Substitutions in a nanobody against a DUF4872 domain-containing protein

The target was a DUF4872 domain-containing protein from Chloroflexota, possibly a single domain of it.

Target sequence: MMDEDALRFTLLNAYIFIDATGGAGGGIFRYMFSRFLREAAEITGDARLNESADEFQHIGDKWQEVAEIFKQGWEAADPVAVLAETTAPMMELADLEEAAWTRLRESV

Starting nanobody, numbered sequentially along the chain: QVQLVESGGGLVRTGGSLRLSCAASGSIFGDYIFKWYRQAPGLQREWIATISTKGLIIYASSVEGRFTGSRENEETVYLYLNNLEPEDTAVYYCEVLDKSEKRQYWGQGTQVTVSS

Computed backbone of the complex, before any changes:
């Protein structure tokens, strides 16, 4: 059984991992990839890459919203309830990523 | 085999509103991710919005704040077009990704024309 302090640090670590400023996952890689795609569109003249870049930028924004939920959980009165609320948003975010990658794969 | 039916297009004045709909059928599980696109004459297709299986939505920057998507159920989504401008004139397309089959389907599109 995880005690409350361990849960709170787990939520803080999830926030750090996902957040665009400190993480190895989540938002920052989507923003970096979006920027790469915009540059690639300019170089190749393929405007479809700008569509994908805009998609990944907004997916990055949704990752930042999830990061905020984890940060709030670290500070919450009931961190177990906050943790339970993260599953659905993350599963839905995976849907958005699948659709964006599928579209991009078909463009190249 | 998934079939898509788009509807709701038409002619409206600048500042007007429309509701587009996209209904998908043919898969027992209805595990669909929906996307909206538009294509104006002489331009490349533009991504507008993506709607996840449970209704999480992202929008293109060009329409954010004016267009609102919603998911009615597992098989039907809407796109509300508000404060329409002549530059919004286009054929609007629905695309569905059927996650269970790993296949994509496109509708035939619905024309939106915004008069000045």
């Amino acid at each position: 059984m995880m005690d409350e302090d361990a849960l709170r640090f787990t939520l803080l670590n999830a926030y750090i991992f996902i957040d665009a400023t400190g993480g190895a996952g989540g938002g920052i890689f989507r923003y970096m990839f979006s920027r790469f795609l915009r540059e690639a569109a300019e170089i190749t003249g393929d405007a479809r890459l700008n569509e994908s870049a805009d998609e990944f930028q907004h997916i990055g924004d949704k990752w930042q919203e999830v990061a905020e939920i984890f940060k709030q959980g670290w500070e919450a009165a009931d961190p177990v309830a906050v943790l339970a609320e993260t599953t659905a948003p993350m599963m839905e975010l995976a849907d958005l990523e699948e659709a964006a990658w599928t579209r991009l794969r078909e463009s190249v | 085999q998934v079939q898509l039916v788009e509807s709701g297009g038409g002619l409206v004045r600048t500042g007007g509103s429309l509701r587009l709909s996209c209904a998908a059928s043919g898969s027992i599980f209805g595990d669909y991710i929906f996307k909206w696109y538009r294509q104006a004459p002489g331009l490349q297709r533009e991504w507008i919005a993506t709607i996840s299986t449970k209704g999480l939505i992202i929008y293109a920057s060009s329409v954010e704040g004016r267009f609102t998507g919603s998911r009615e159920n597992e098989e039907t989504v809407y796109l509300y077009l508000n404060n329409l401008e002549p530059e919004d004139t286009a054929v609007y397309y629905c695309e569905v990704l059927d996650k269970s089959e790993k296949r994509q389907y496109w509708g035939q599109g619905t024309q939106v024309t915004v008069s000045s």

All structures and binding outcomes here are computed predictions, and none was measured in an assay.

The first variant, p.Arg103Gln in the nanobody's CDR3, left predicted binding essentially unchanged. Neither arginine nor glutamine made lasting contact with the target, which probably explains the tolerance. Nanobody Lys35 lost a hydrogen bond to the backbone of target Ala99, at no evident cost. The starting design remained the current lead.

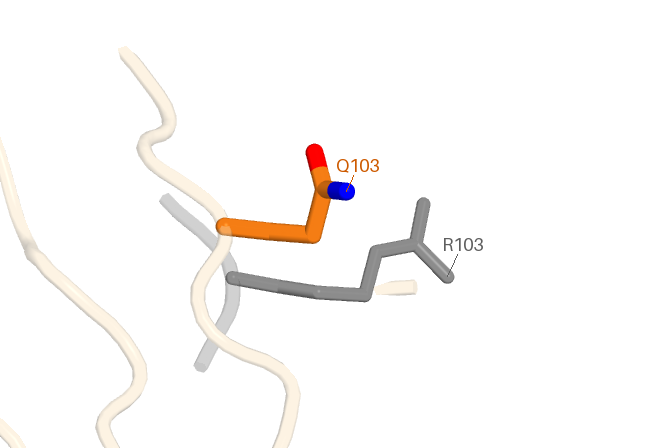
Nanobody p.Arg103Gln, with the old side chain in gray and the new one in orange; target residues, blue in the close-ups, are too distant to appear here. Each close-up shows one of several predicted models, with close polar atoms joined by dashes; the text goes by what most predictions agree on, which may be fewer bonds.

With p.Ile58Leu in CDR2, predicted binding was reduced. The isoleucine had rested against target His58, Ile59, Lys62 and Leu96, whereas the leucine variant could not be placed reliably. The two side chains are equally large and similarly hydrophobic, so this helical patch seemed to select for shape.

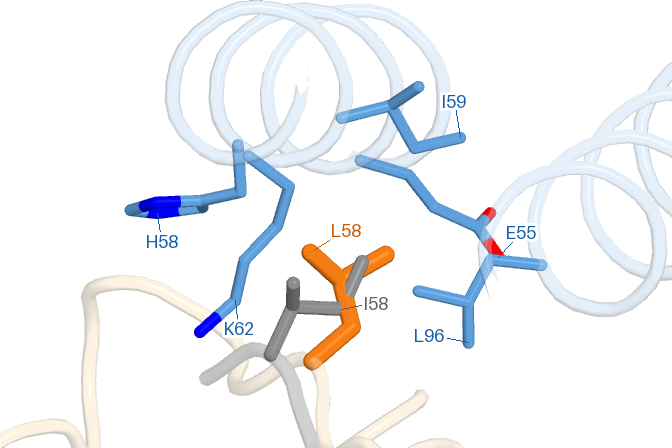
Nanobody p.Ile58Leu beside target Glu55, His58, Ile59, Lys62 and Leu96.

The CDR2 substitution p.Ser52Asp was expected to hurt. Serine had hydrogen-bonded to target Glu92 while fitting against Glu92, Asp95 and Leu96, and with aspartate the binding position became uncertain. Aspartate is larger, cannot normally donate that hydrogen bond and would bring a negative charge close to acidic neighbors; any of these could have contributed.

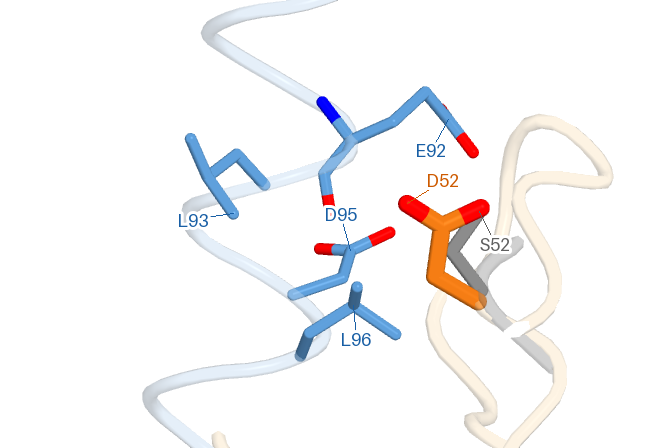
Nanobody p.Ser52Asp, overlaid on the earlier pose, with target Glu92, Leu93, Asp95 and Leu96.

For p.Ile58Pro, the predicted loss was large. No dependable arrangement of the complex emerged. Proline probably could not fill the space isoleucine had occupied between target His58, Ile59, Lys62 and Leu96, and its ring may also have distorted the nanobody's backbone.

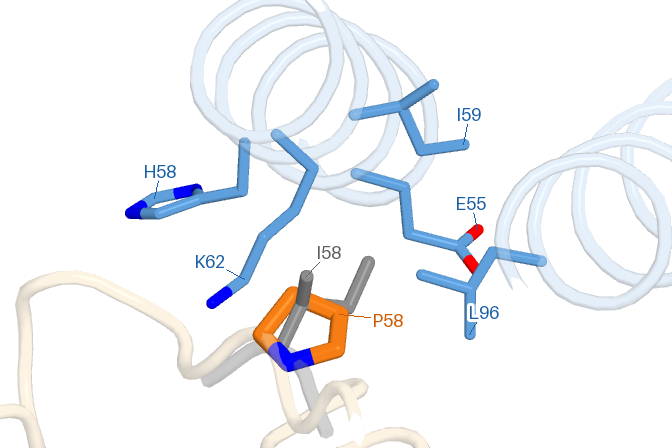
Nanobody p.Ile58Pro, superimposed on the earlier pose, near target His58, Ile59, Lys62 and Leu96.

In CDR3, p.Lys99Tyr weakened the modelled interaction. The lysine had formed a salt bridge with target Asp95 and lain alongside Glu98. The tyrosine variant had no well-defined binding position, plausibly because a neutral ring could not replace a flexible positive side chain on this acidic stretch.

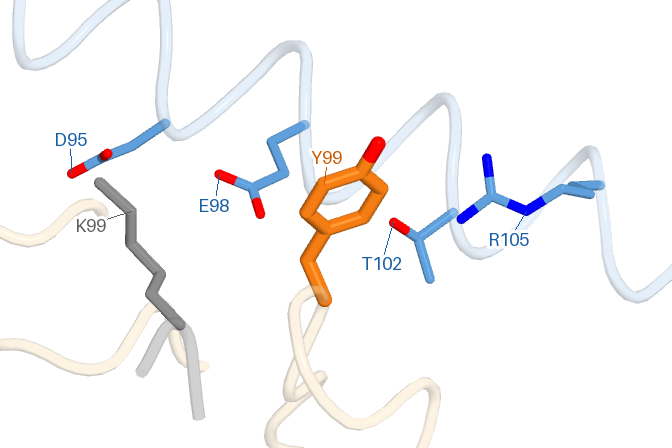
Nanobody p.Lys99Tyr, placed on the earlier pose, with target Asp95, Glu98, Thr102 and Arg105.

The modelled interface deteriorated sharply with p.Thr50Gln in CDR2. Threonine had sat against target Leu96, and the glutamine variant could not be docked with confidence. A longer side chain ending in a polar amide may have been hard to accommodate against that hydrophobic residue.

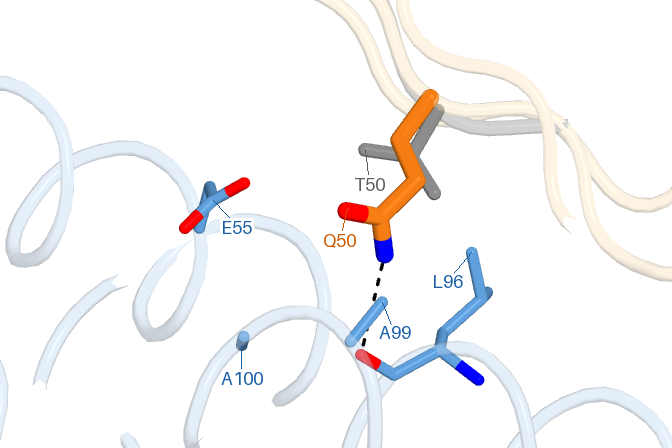
Nanobody p.Thr50Gln among target Glu55, Leu96, Ala99 and Ala100.

Another CDR2 substitution, p.Tyr59Asp, greatly reduced predicted binding. Tyr59 had hydrogen-bonded to target His58 through its backbone, which aspartate could in principle also do, so the contacts did not explain why the complex became poorly defined. The aromatic ring may have supported the nanobody's own structure.

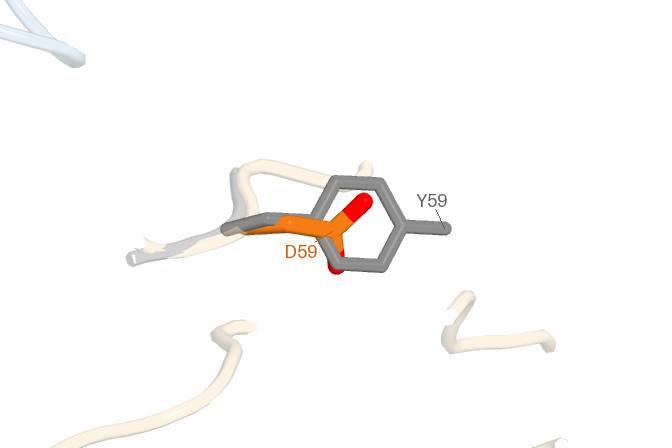
Nanobody p.Tyr59Asp, overlaid on the earlier pose, with no target residue near enough to show.

The variant p.Leu97Asn, in CDR3, brought a large predicted loss. Leucine had leaned against target Glu98, and with asparagine no reliable binding position was found. Glutamate has a short hydrocarbon stem beneath its charge, and a nonpolar side chain may have covered it better than an amide could.

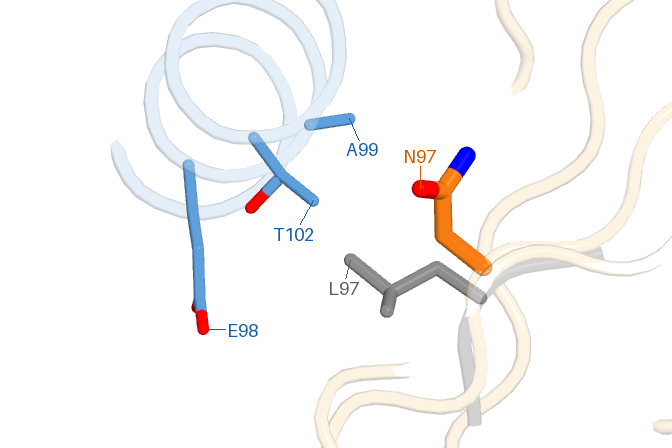
Nanobody p.Leu97Asn next to target Glu98, Ala99 and Thr102.

Also in CDR3, p.Lys102Arg was expected to hurt considerably. The lysine had made no persistent contact with the target, and arginine kept its positive charge, yet the placement of the variant was uncertain. The contacts offered no explanation.

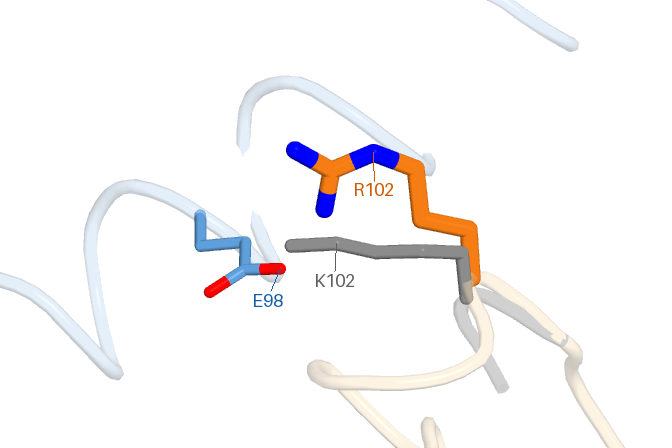
Nanobody p.Lys102Arg, superimposed on the earlier pose, near target Glu98.

With p.Leu56Met in CDR2, the modelled interaction became much stronger. Leucine had touched target Lys62, Glu92 and Leu96. Methionine kept those contacts, also reached Pro89 and Leu93, and gained a backbone hydrogen bond to Glu92. Its longer, unbranched side chain apparently extended further into a hydrophobic recess between the target's helices. This variant became the current lead, and Met56 was carried forward.

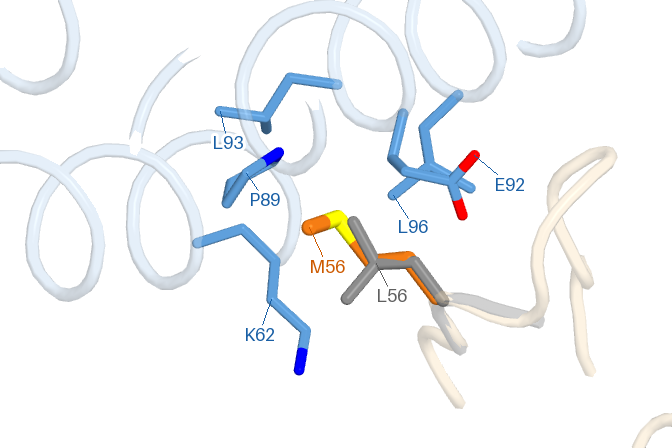
Nanobody p.Leu56Met with target Lys62, Pro89, Glu92, Leu93 and Leu96.

At the same position, p.Met56Gln made the modelled interface far poorer than that of the current lead. Methionine's contacts, including those with target Pro89, Leu93 and Leu96, gave way to an ill-defined complex. Glutamine has similar reach but a polar tip, which suggested that the recess needed hydrophobic character as well as length.

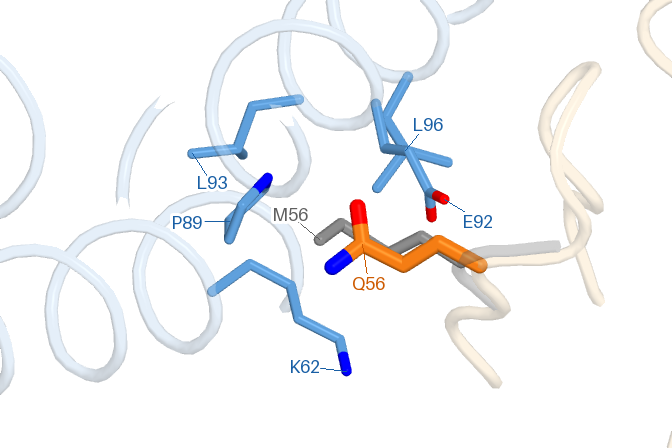
Nanobody p.Met56Gln beside target Lys62, Pro89, Glu92, Leu93 and Leu96.

Predicted binding fell steeply with p.Ser52Glu. The nanobody adopted a different pose, in which the glutamate touched target Thr21 and serine's contacts with Glu92, Asp95 and Leu96 were gone. As with aspartate, a larger, acidic side chain seemed incompatible with the original site.

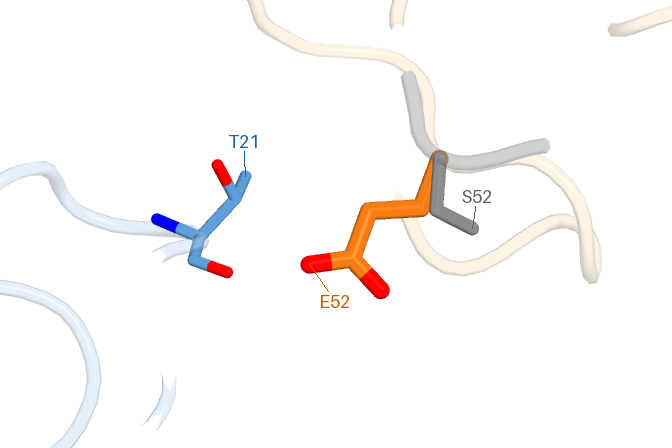
Nanobody p.Ser52Glu near target Thr21, with the previous nanobody overlaid on the new pose.

The CDR3 substitution p.Ser100Ala was neutral for predicted binding. Neither residue engaged the target consistently, so the hydroxyl appeared dispensable. The current lead kept its serine.

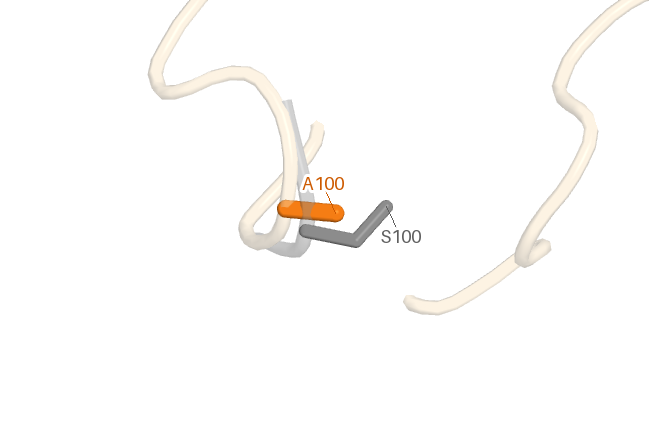
Nanobody p.Ser100Ala, with no target residue close enough to draw.

For p.Ile58Thr, the modelled interaction was much weaker. Threonine retained contact with target His58 but no longer met Ile59, Lys62 or Leu96. Elsewhere, nanobody Trp47 lost contact with target Asp54, nanobody Ser61 its hydrogen bond to target His58, and nanobody Lys99 its contact with target Glu98. Threonine branches like isoleucine but is smaller and more polar. Together with the leucine and proline variants, this suggested that both shape and hydrophobic bulk mattered.

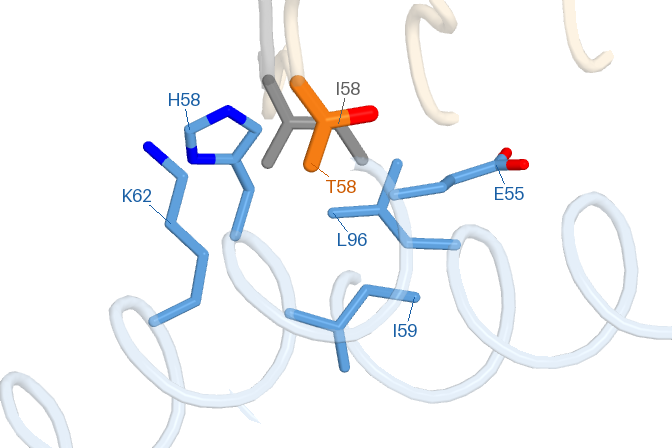
Nanobody p.Ile58Thr facing target Glu55, His58, Ile59, Lys62 and Leu96.

A large predicted loss followed p.Ser52Asn. Serine's close fit and hydrogen bond to target Glu92 were replaced by a complex that could not be modelled with confidence. Because asparagine is neutral, charge repulsion alone could not account for the losses at this position. All the replacements were bigger than serine and lacked its hydroxyl, pointing to tight space or a specific hydrogen-bond geometry.

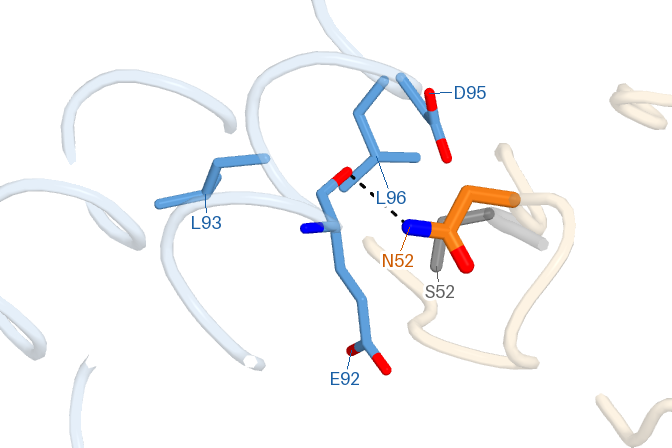
Nanobody p.Ser52Asn with target Glu92, Leu93, Asp95 and Leu96.

Predicted binding was about the same after p.Gly55His in CDR2. Histidine preserved glycine's backbone hydrogen bond to target Glu92, an interaction that needs no particular side chain. Nanobody Lys54 lost its own backbone bond to Glu92, while nanobody Lys99 gained a salt bridge with target Glu98, and these changes may have offset each other. The substitution was not carried forward.

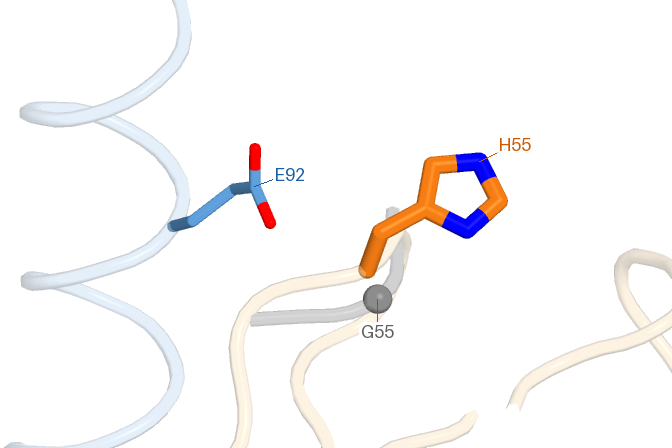
Nanobody p.Gly55His next to target Glu92.

The substitution p.Leu97Asp reduced predicted binding. Unlike leucine, aspartate did not stay in contact with target Glu98. Contacts between nanobody Trp47 and target Asp54, and between nanobody Lys99 and target Glu98, also disappeared. Like charges may have played a part, but neutral asparagine had produced a large loss in the starting design, so removal of leucine's nonpolar surface was the likelier shared cause.

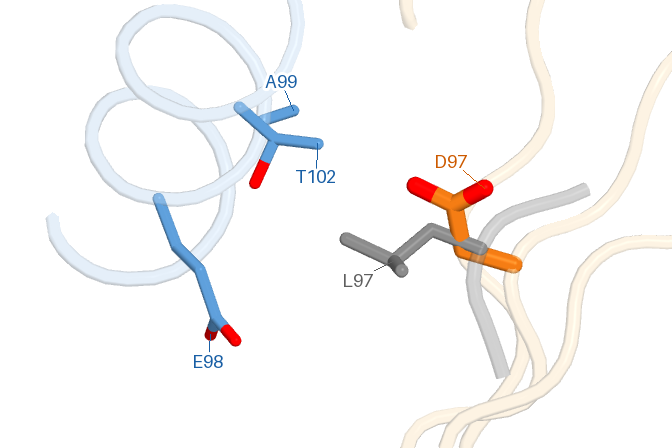
Nanobody p.Leu97Asp near target Glu98, Ala99 and Thr102.

In CDR1, p.Lys35Trp gave a predicted gain. Lysine had formed a salt bridge with target Glu55 but had also sat near the like-charged target Arg103. Tryptophan gave up the bridge and settled against target Ala99, Thr102 and Arg103. Nanobody Lys99 exchanged its close packing with target Glu98 for a salt bridge, and nanobody Tyr37 stopped packing against target Arg103, though it was hydrogen-bonded to that residue in the resulting model. The broad ring contact and relief of repulsion probably outweighed the lost charge pair. This variant became the current lead.

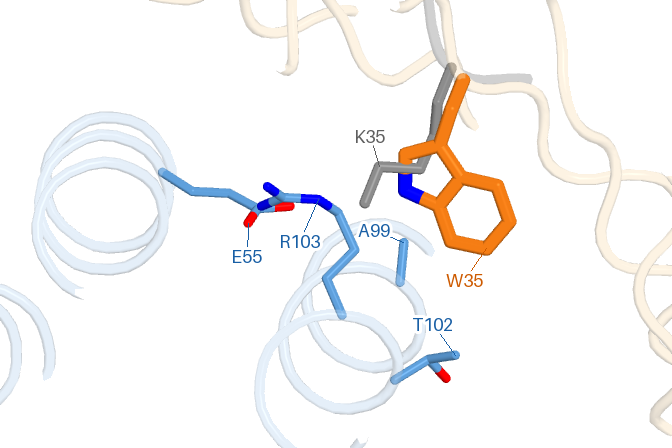
Nanobody p.Lys35Trp with target Glu55, Ala99, Thr102 and Arg103.

The best design overall combined p.Leu56Met and p.Lys35Trp. Its predicted binding was far better than that of the starting nanobody, although the interface was modelled with only moderate confidence.

Final nanobody sequence: QVQLVESGGGLVRTGGSLRLSCAASGSIFGDYIFWWYRQAPGLQREWIATISTKGMIIYASSVEGRFTGSRENEETVYLYLNNLEPEDTAVYYCEVLDKSEKRQYWGQGTQVTVSS

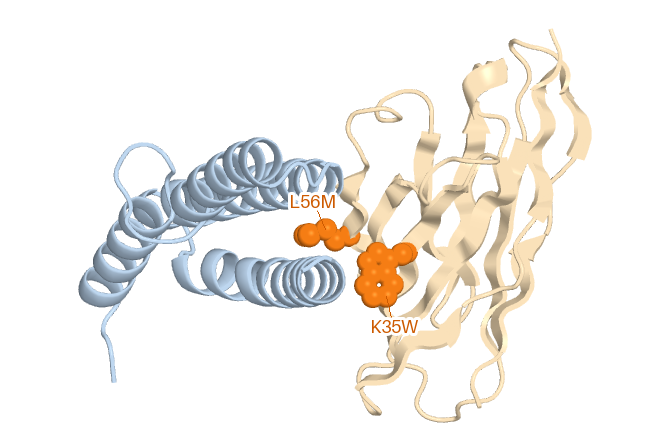
The whole final complex, with the target in pale blue, the nanobody in pale orange and the substituted Trp35 and Met56 side chains as orange spheres.

Overall, the predictions favored a nanobody that fitted nonpolar side chains closely against the target's helices and met the acidic residues around them with hydrogen-bond donors and positive charges. CDR2 carried much of the interface. The preferred residues there were a long, flexible, hydrophobic methionine at 56, reaching target Pro89 and Leu93, isoleucine at 58 against target Ile59 and Leu96, a compact threonine at 50, and a small serine at 52 bonded to target Glu92. Outside CDR2, the models favored a broad aromatic ring at nanobody position 35, nonpolar leucine at 97, and lysine at 99 to pair with target Asp95 and Glu98.

Nanobody Tyr59 and Lys102 were also best retained according to the predictions, for less clear reasons, although Lys102 did form a salt bridge with target Glu98 in the final model. Nanobody positions 55, 100 and 103 each tolerated the one substitution tried, without benefit. The predictions argued against enlarging nanobody residues 50 or 52, putting polar side chains at 56, 58 or 97, removing the positive charge at 99, or assuming that a conservative exchange such as isoleucine to leucine would be harmless.